Designing a nanobody against a DUF1488 domain-containing protein

The target is a DUF1488 domain-containing protein from Nitrobacteraceae, with this sequence: MALTDAGFTDYDIDRSVVLFTMMDDTTSVPCAISTDAMDQIEGVKRTSASQREQQFLRLRDKIGERASQKFIAVELEGKPPGIILRAIDFRG

The starting nanobody, numbered sequentially along its chain, is: QVQLQESGGGLVQSGGSLRLSCAASRNIISNLLVGWYRQAPGNQRELVASISPSGSTHYVDSVKGRFTISRDIAENTVYLQMNSLNPEDTAVYYCKGYDLFSEEGDSYWGKGTQVTVSS

Folding the sequences together gives this model.
Amino acid sequence: MALTDAGFTDYDIDRSVVLFTMMDDTTSVPCAISTDAMDQIEGVKRTSASQREQQFLRLRDKIGERASQKFIAVELEGKPPGIILRAIDFRG
Amino acid sequence: QVQLQESGGGLVQSGGSLRLSCAASRNIISNLLVGWYRQAPGNQRELVASISPSGSTHYVDSVKGRFTISRDIAENTVYLQMNSLNPEDTAVYYCKGYDLFSEEGDSYWGKGTQVTVSS
């Protein structure tokens, strides 16, 4: 896989995303995953704000694999360019 | 300001080969996620292949086994070796670099080089 070491950075409650980093060797790639995506993966309707870091850690392998797929497909967005994961990225 | 410049396009018969180059104006290739894209008339621009700052490569299914992306950091150049070309590969080919070390999200497009594959 092109990216490794999914590392939690912060929970941005105003944007409803968990921020994390992935590594391309020694280069950090900024990433985000929506809280809706994480809840969809776990099959739950809500998760408290205080649980978002632990939720990310439980899902870390699946999140990292999907982020790596988007990176190698050059599906980057944002400033700086990075990977944004949404519920649609985990359907089907 | 960084500029990318493609070269190596041209007219080639079906079954032939071409090597495209994407040269950077500064020593920056190792910072870039570089994608080669192509656009045929009337179509959307599509990714063909990519190479990451660590050297990891990816290819779309339609070119796997025929195209190889590579780079030479010392020459500040990314290459696309295109073998077994067919008329469906006819397009303008562009390189794009995303600077993963830039906080401002800098990216750079080349101006494109025409590849024409005749029957």

Every structure and effect described here comes from a computational model, and real binding may differ.

The first trial changes the nanobody's H to L at position 58, in CDR2, and E to D at position 104, in CDR3. Predicted affinity rises. Position 58 rests against the target's I72 before and after, and a greasy leucine is plausibly a better partner for isoleucine than a polar histidine is. The shorter acid at 104 still grazes the target's K79 but no longer reaches P80. We cannot divide the credit, and both substitutions go into the baseline, the best design so far.

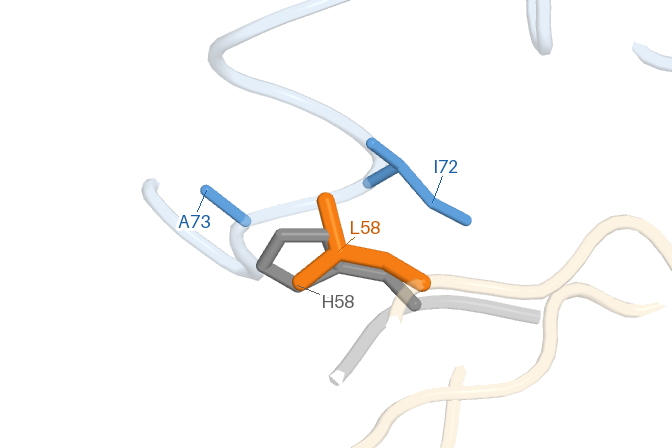
H to L at position 58 beside the target's I72 and A73, with the old side chain gray, the new one orange and target residues blue. Only one of the repeated predictions is pictured each time, with dashes for its possible hydrogen bonds; the text goes by what most predictions agree on, which may be fewer bonds.

Next we change S to T at position 54 and S to Y at position 102. This design comes out far behind in the prediction, with no reliable placement on the target. In the baseline, the nanobody's S54 hydrogen-bonds to the target's D24 through both backbone and side chain, while S102 only skims the target's P80 and P81. Threonine keeps the hydroxyl, but its extra methyl may crowd a snug polar site. The bulky tyrosine could equally be responsible.

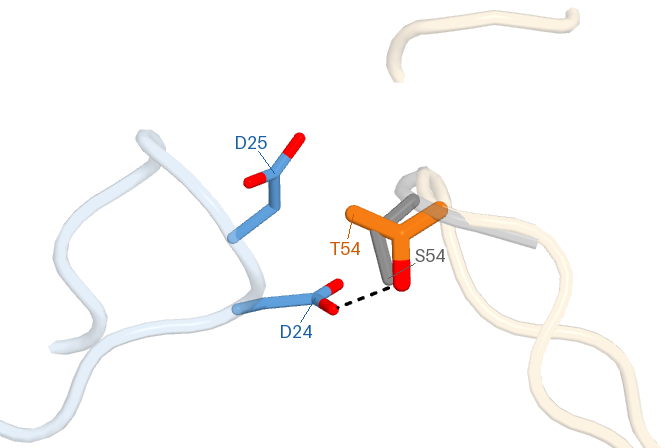
S to T at position 54, near the target's D24 and D25.

With G to I at position 35 and S to I at position 52, predicted affinity falls sharply, and the model cannot settle on a complex. The nanobody's S52 normally hydrogen-bonds to the target's D24 and lies against F71, and isoleucine has no hydroxyl to offer that acid. G35, in CDR1, sits just within reach of the target's V74, where a branched side chain may not fit.

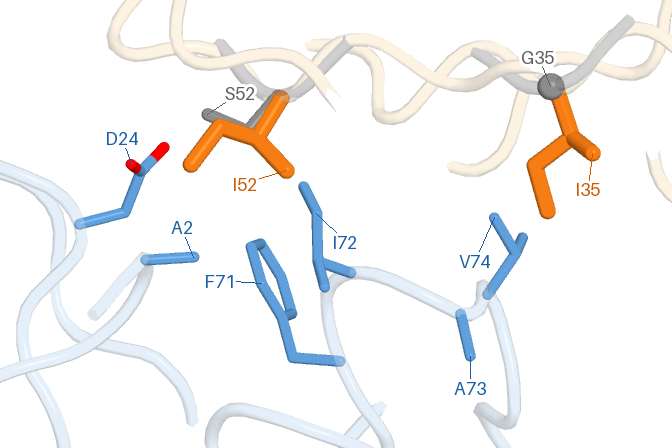
S to I at position 52 and G to I at position 35, overlaid on the baseline's pose near the target's D24, F71 and V74.

The fourth trial takes L to F at position 33 and F to I at position 101, and it finishes far behind in the prediction. No dependable pose remains to inspect. In the baseline, L33 of CDR1 nestles among the target's F71, V74 and L76, and F101 of CDR3 leans on the target's T27. Both replacements are hydrophobic, so I suspect shape: a rigid ring may be too much at 33, or a branched chain too little at 101.

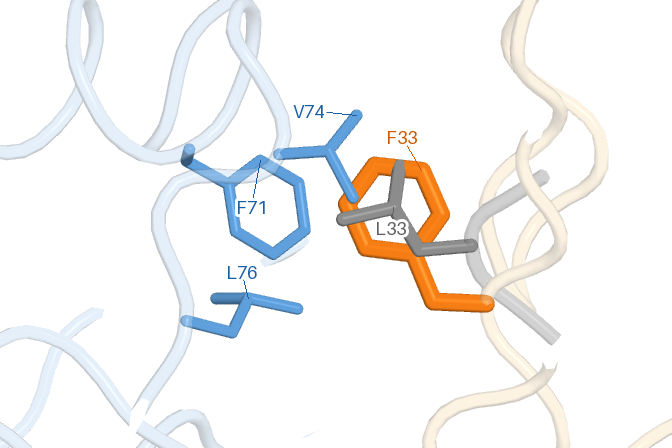
L to F at position 33, among the target's F71, V74 and L76.

Now come three substitutions: V to T at position 34, S to T at position 56 and L to F at position 58. Predicted affinity falls. Position 34 has no consistent contact either way, 56 still meets the target's A2, and 58 still meets its I72. Elsewhere, however, the nanobody's Y98 loses its packing against the target's V74. That may contribute, though we cannot tell which substitution causes it.

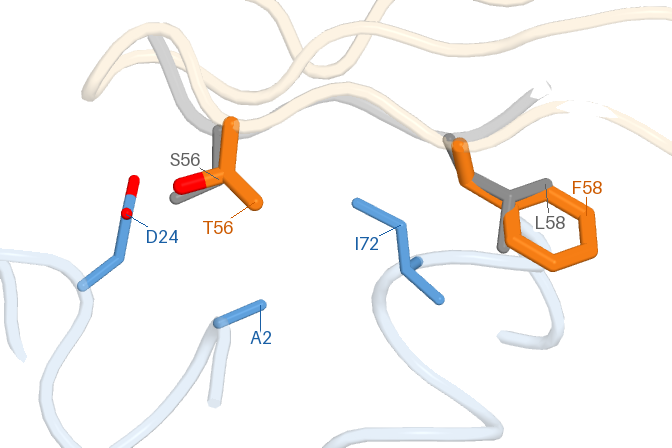
S to T at position 56 and L to F at position 58, with the target's A2, D24 and I72.

Changing T to S at position 57 and L to I at position 58 brings a steep fall in predicted affinity, and the binding pose becomes uncertain. In the baseline, T57 only brushes the target's I72, while L58 sits against it. These are conservative substitutions, and the contacts do not explain so large an effect. Isoleucine branches closer to the backbone than leucine does, which might matter here.

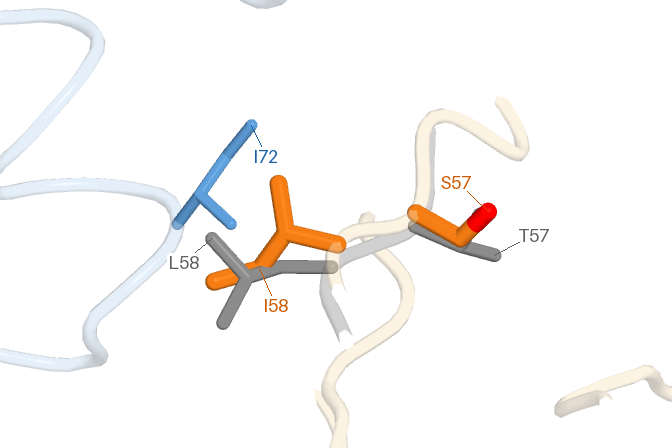
L to I at position 58 and T to S at position 57, next to the target's I72.

The seventh trial combines L to F at position 58, D to L at position 99 and D to N at position 104. It comes out behind in the prediction. The phenylalanine reaches the target's A73 as well as I72, so an added contact is no guarantee of improvement. Position 99 loses its faint touch on the target's P81, and 104 stays near the target's K79 without its negative charge. Removing an acid near a lysine may cost some attraction.

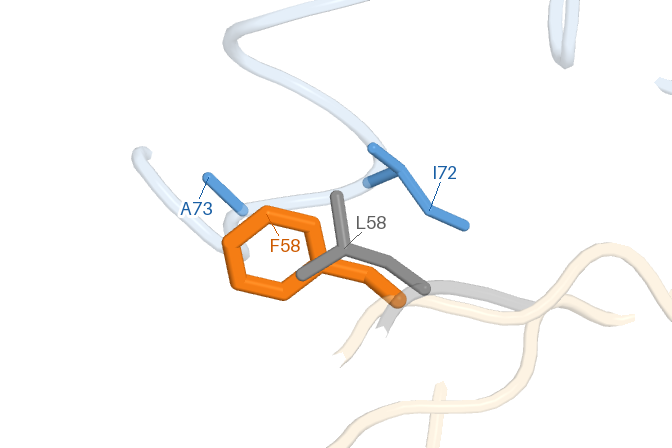
L to F at position 58, with the target's I72 and A73.

We then pair S to A at position 56 with L to F at position 58 and D to N at position 104. Predicted affinity falls here too. Alanine only grazes the target's A2, where serine packed against it. F58 stays on the target's I72, and N104 remains at the fringe of K79. All three designs with phenylalanine at 58 trail the baseline, which makes it a suspect, but it never appears alone.

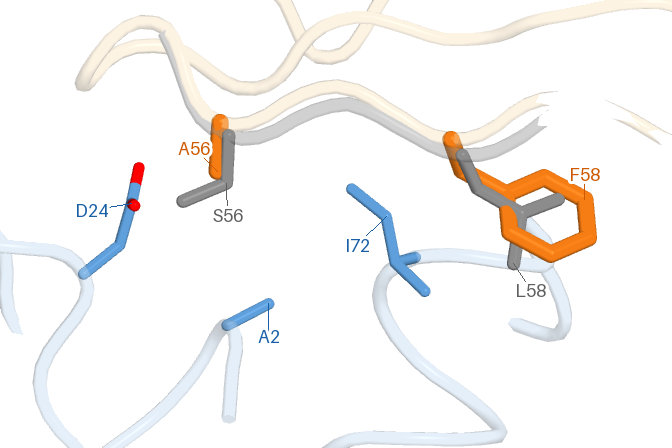
S to A at position 56 and L to F at position 58, near the target's A2, D24 and I72.

With S to G at position 56 and G to E at position 105, the design lands far behind in the prediction and has no trustworthy pose. Glycine removes the side chain that rests on the target's A2. Meanwhile G105, in CDR3, ordinarily lies lightly along the target's loop from G78 to P81. A glutamate might seem suited to K79 in that loop, but it may need more room, or restrict a backbone that depends on glycine.

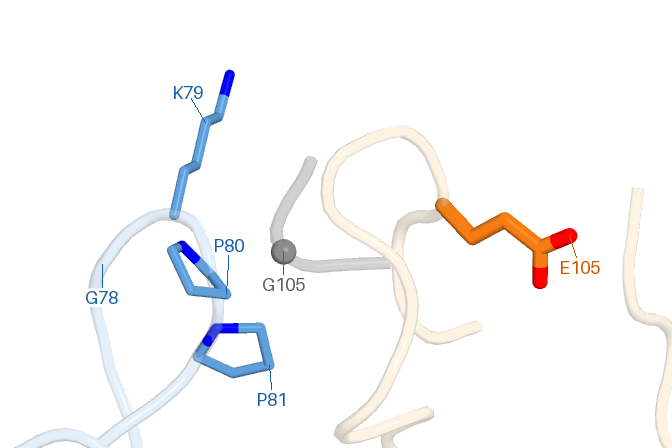
G to E at position 105, overlaid on the baseline's pose beside the target's G78, K79, P80 and P81.

The tenth trial rewrites a stretch of CDR2, with S to D at position 56, T to D at position 57 and L to A at position 58. Predicted affinity falls a long way, and the model finds no convincing arrangement. The original residues face the target's A2 and I72, both nonpolar. Two acids would be costly to bury there and might be repelled by the target's nearby D24, while alanine offers I72 much less surface.

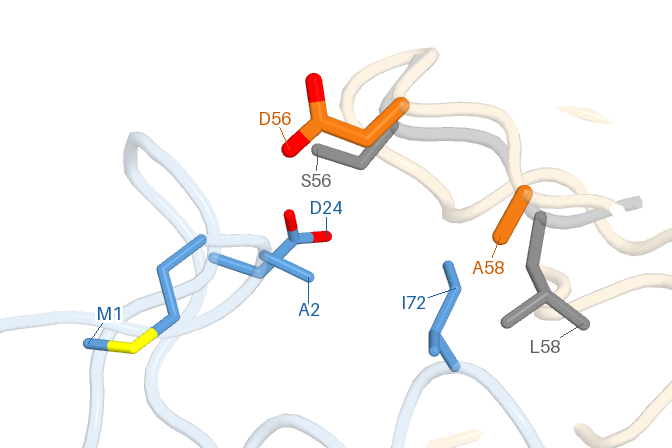
S to D at position 56 and L to A at position 58, with the target's M1, A2, D24 and I72.

Next are L to M at position 33 and S to H at position 54. The pair comes out far behind in the prediction, although we still have a complex to examine. Methionine keeps the target's F71, V74 and L76 and adds I72. Histidine hydrogen-bonds to the target's D24, including its backbone, and also packs against D25. But the nanobody's S52 loses its own hydrogen bond to D24. My inference is that the larger residue at 54 disturbs a closely fitted polar network, though methionine may share the blame.

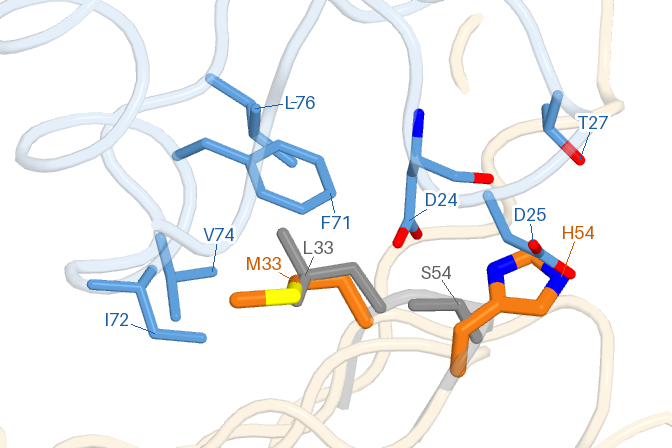
L to M at position 33 and S to H at position 54, with target residues including D24, D25, F71, I72, V74 and L76.

When we change S to D at position 56, L to D at position 58 and F to L at position 101, predicted affinity falls heavily. The model is unsure where the nanobody sits. An aspartate at 58 would put charge where leucine covers the target's I72, and one at 56 would do the same beside its A2. Position 101 also gives up the ring that lies on the target's T27. Any of these could matter.

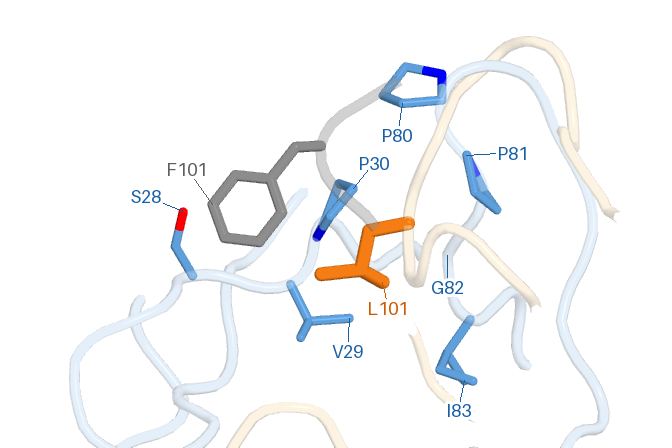
F to L at position 101, overlaid on the baseline's pose near the target's S28 to P30 and P80 to I83.

The thirteenth trial changes L to W at position 33 and D to Q at position 104. It ends up far behind in the prediction, without a credible pose. Tryptophan is much larger than the leucine that fits among the target's F71, V74 and L76, so crowding is a reasonable guess. Glutamine also removes the charge near the target's K79. Three different replacements for L33 have now appeared in much poorer designs, always with another substitution.

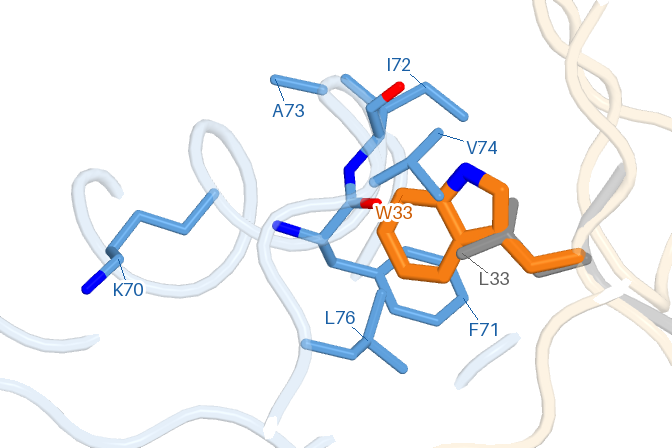
L to W at position 33, overlaid on the baseline's pose near the target's F71, V74 and L76.

Within CDR3, we change Y to H at position 98 and E to Y at position 103. Predicted affinity rises. The smaller histidine keeps the target's V74 and L76 and lets go of P81. At 103, a glutamate that only skimmed the target's K79 and P80 becomes a tyrosine that packs against P80. Aromatic rings often sit well on proline, which may explain the gain, though neither substitution is tested alone. Both join the baseline.

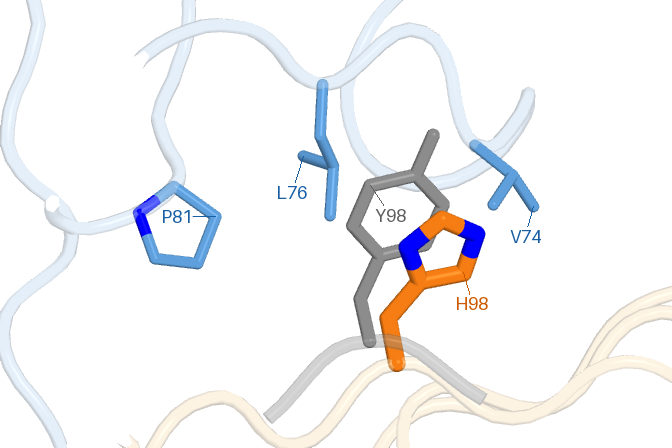
Y to H at position 98, with the target's V74, L76 and P81.

The fifteenth trial brings P to G at position 53, L to Y at position 58 and L to F at position 100. This design comes out ahead in the prediction. Proline has no backbone NH to donate, and the glycine replacing it now makes a backbone hydrogen bond to the target's D24. Tyrosine at 58 covers the target's A73 along with I72. At 100, leucine packed only against the target's F71, whereas phenylalanine also reaches T27, V29, P30 and L76, apparently filling a broad, mostly nonpolar surface. The nanobody's L33 gives up its contact with L76. All three substitutions carry forward.

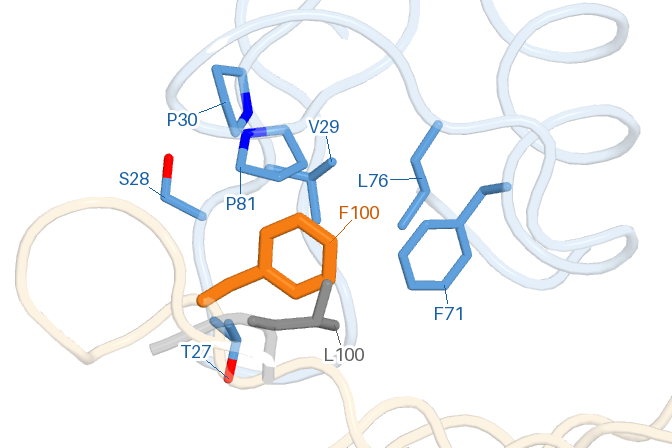
L to F at position 100, with target residues including T27, V29, P30, F71 and L76.

Keeping the nanobody's G53, we now change Y to L at position 58 and F to L at position 100. Predicted affinity falls. Leucine at 58 still meets the target's I72 and A73, while leucine at 100 holds T27 and F71 but loses V29, P30 and L76. So the two aromatic residues help as a pair. The lost contacts point toward position 100, although this comparison does not separate them.

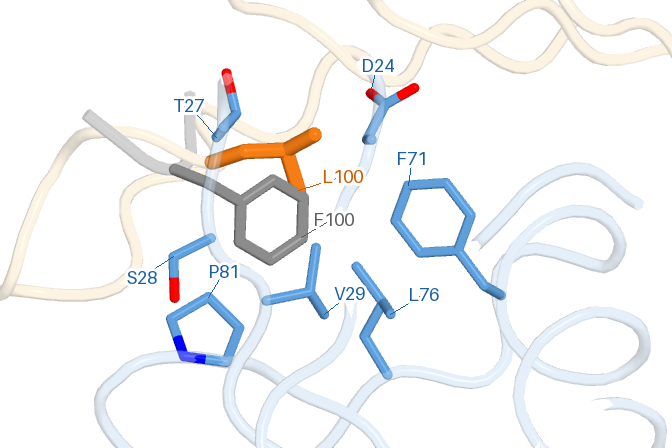
F to L at position 100, with target residues including T27, V29, F71 and L76.

The best design overall is the one from the fifteenth trial, and its predicted affinity is far above that of the starting nanobody. It carries G53, Y58, H98, F100, Y103 and D104, and its modelled interface is confident, although Y103 is no longer among the clear contacts. Its sequence is: QVQLQESGGGLVQSGGSLRLSCAASRNIISNLLVGWYRQAPGNQRELVASISGSGSTYYVDSVKGRFTISRDIAENTVYLQMNSLNPEDTAVYYCKGHDFFSYDGDSYWGKGTQVTVSS

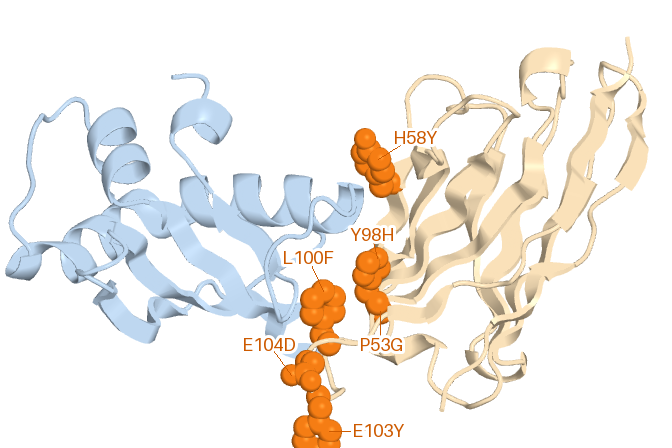
The whole final complex, with the target pale blue, the nanobody pale orange and the side chains that differ from the start as orange spheres.

So what does this target want from a binder? The predictions favor small hydrogen-bond donors around the target's D24, supplied by the nanobody's S52, G53 and S54, with S50 bonding to the backbone of the target's I72 and S56 resting on its A2. They also favor well-fitted cover for the hydrophobic patch formed by the target's F71 to V74 and L76. On the nanobody, that means leucines at 33 and 47, tyrosine at 58 and histidine at 98. Phenylalanine at 100 bridges from this patch to the target's T27, V29 and P30, and phenylalanine at 101 adds to the cover of T27.

The predictions disfavor designs with acids at the nanobody's positions 56 to 58, larger residues at 52 and 54, side chains in place of the glycines at 35 and 105, or replacements for L33 and F101. Every trial combines substitutions, so these warnings apply to single positions only tentatively. What the predictions favor overall is a compact polar fit around the target's D24, with aromatic bulk added where its neighboring surface has room.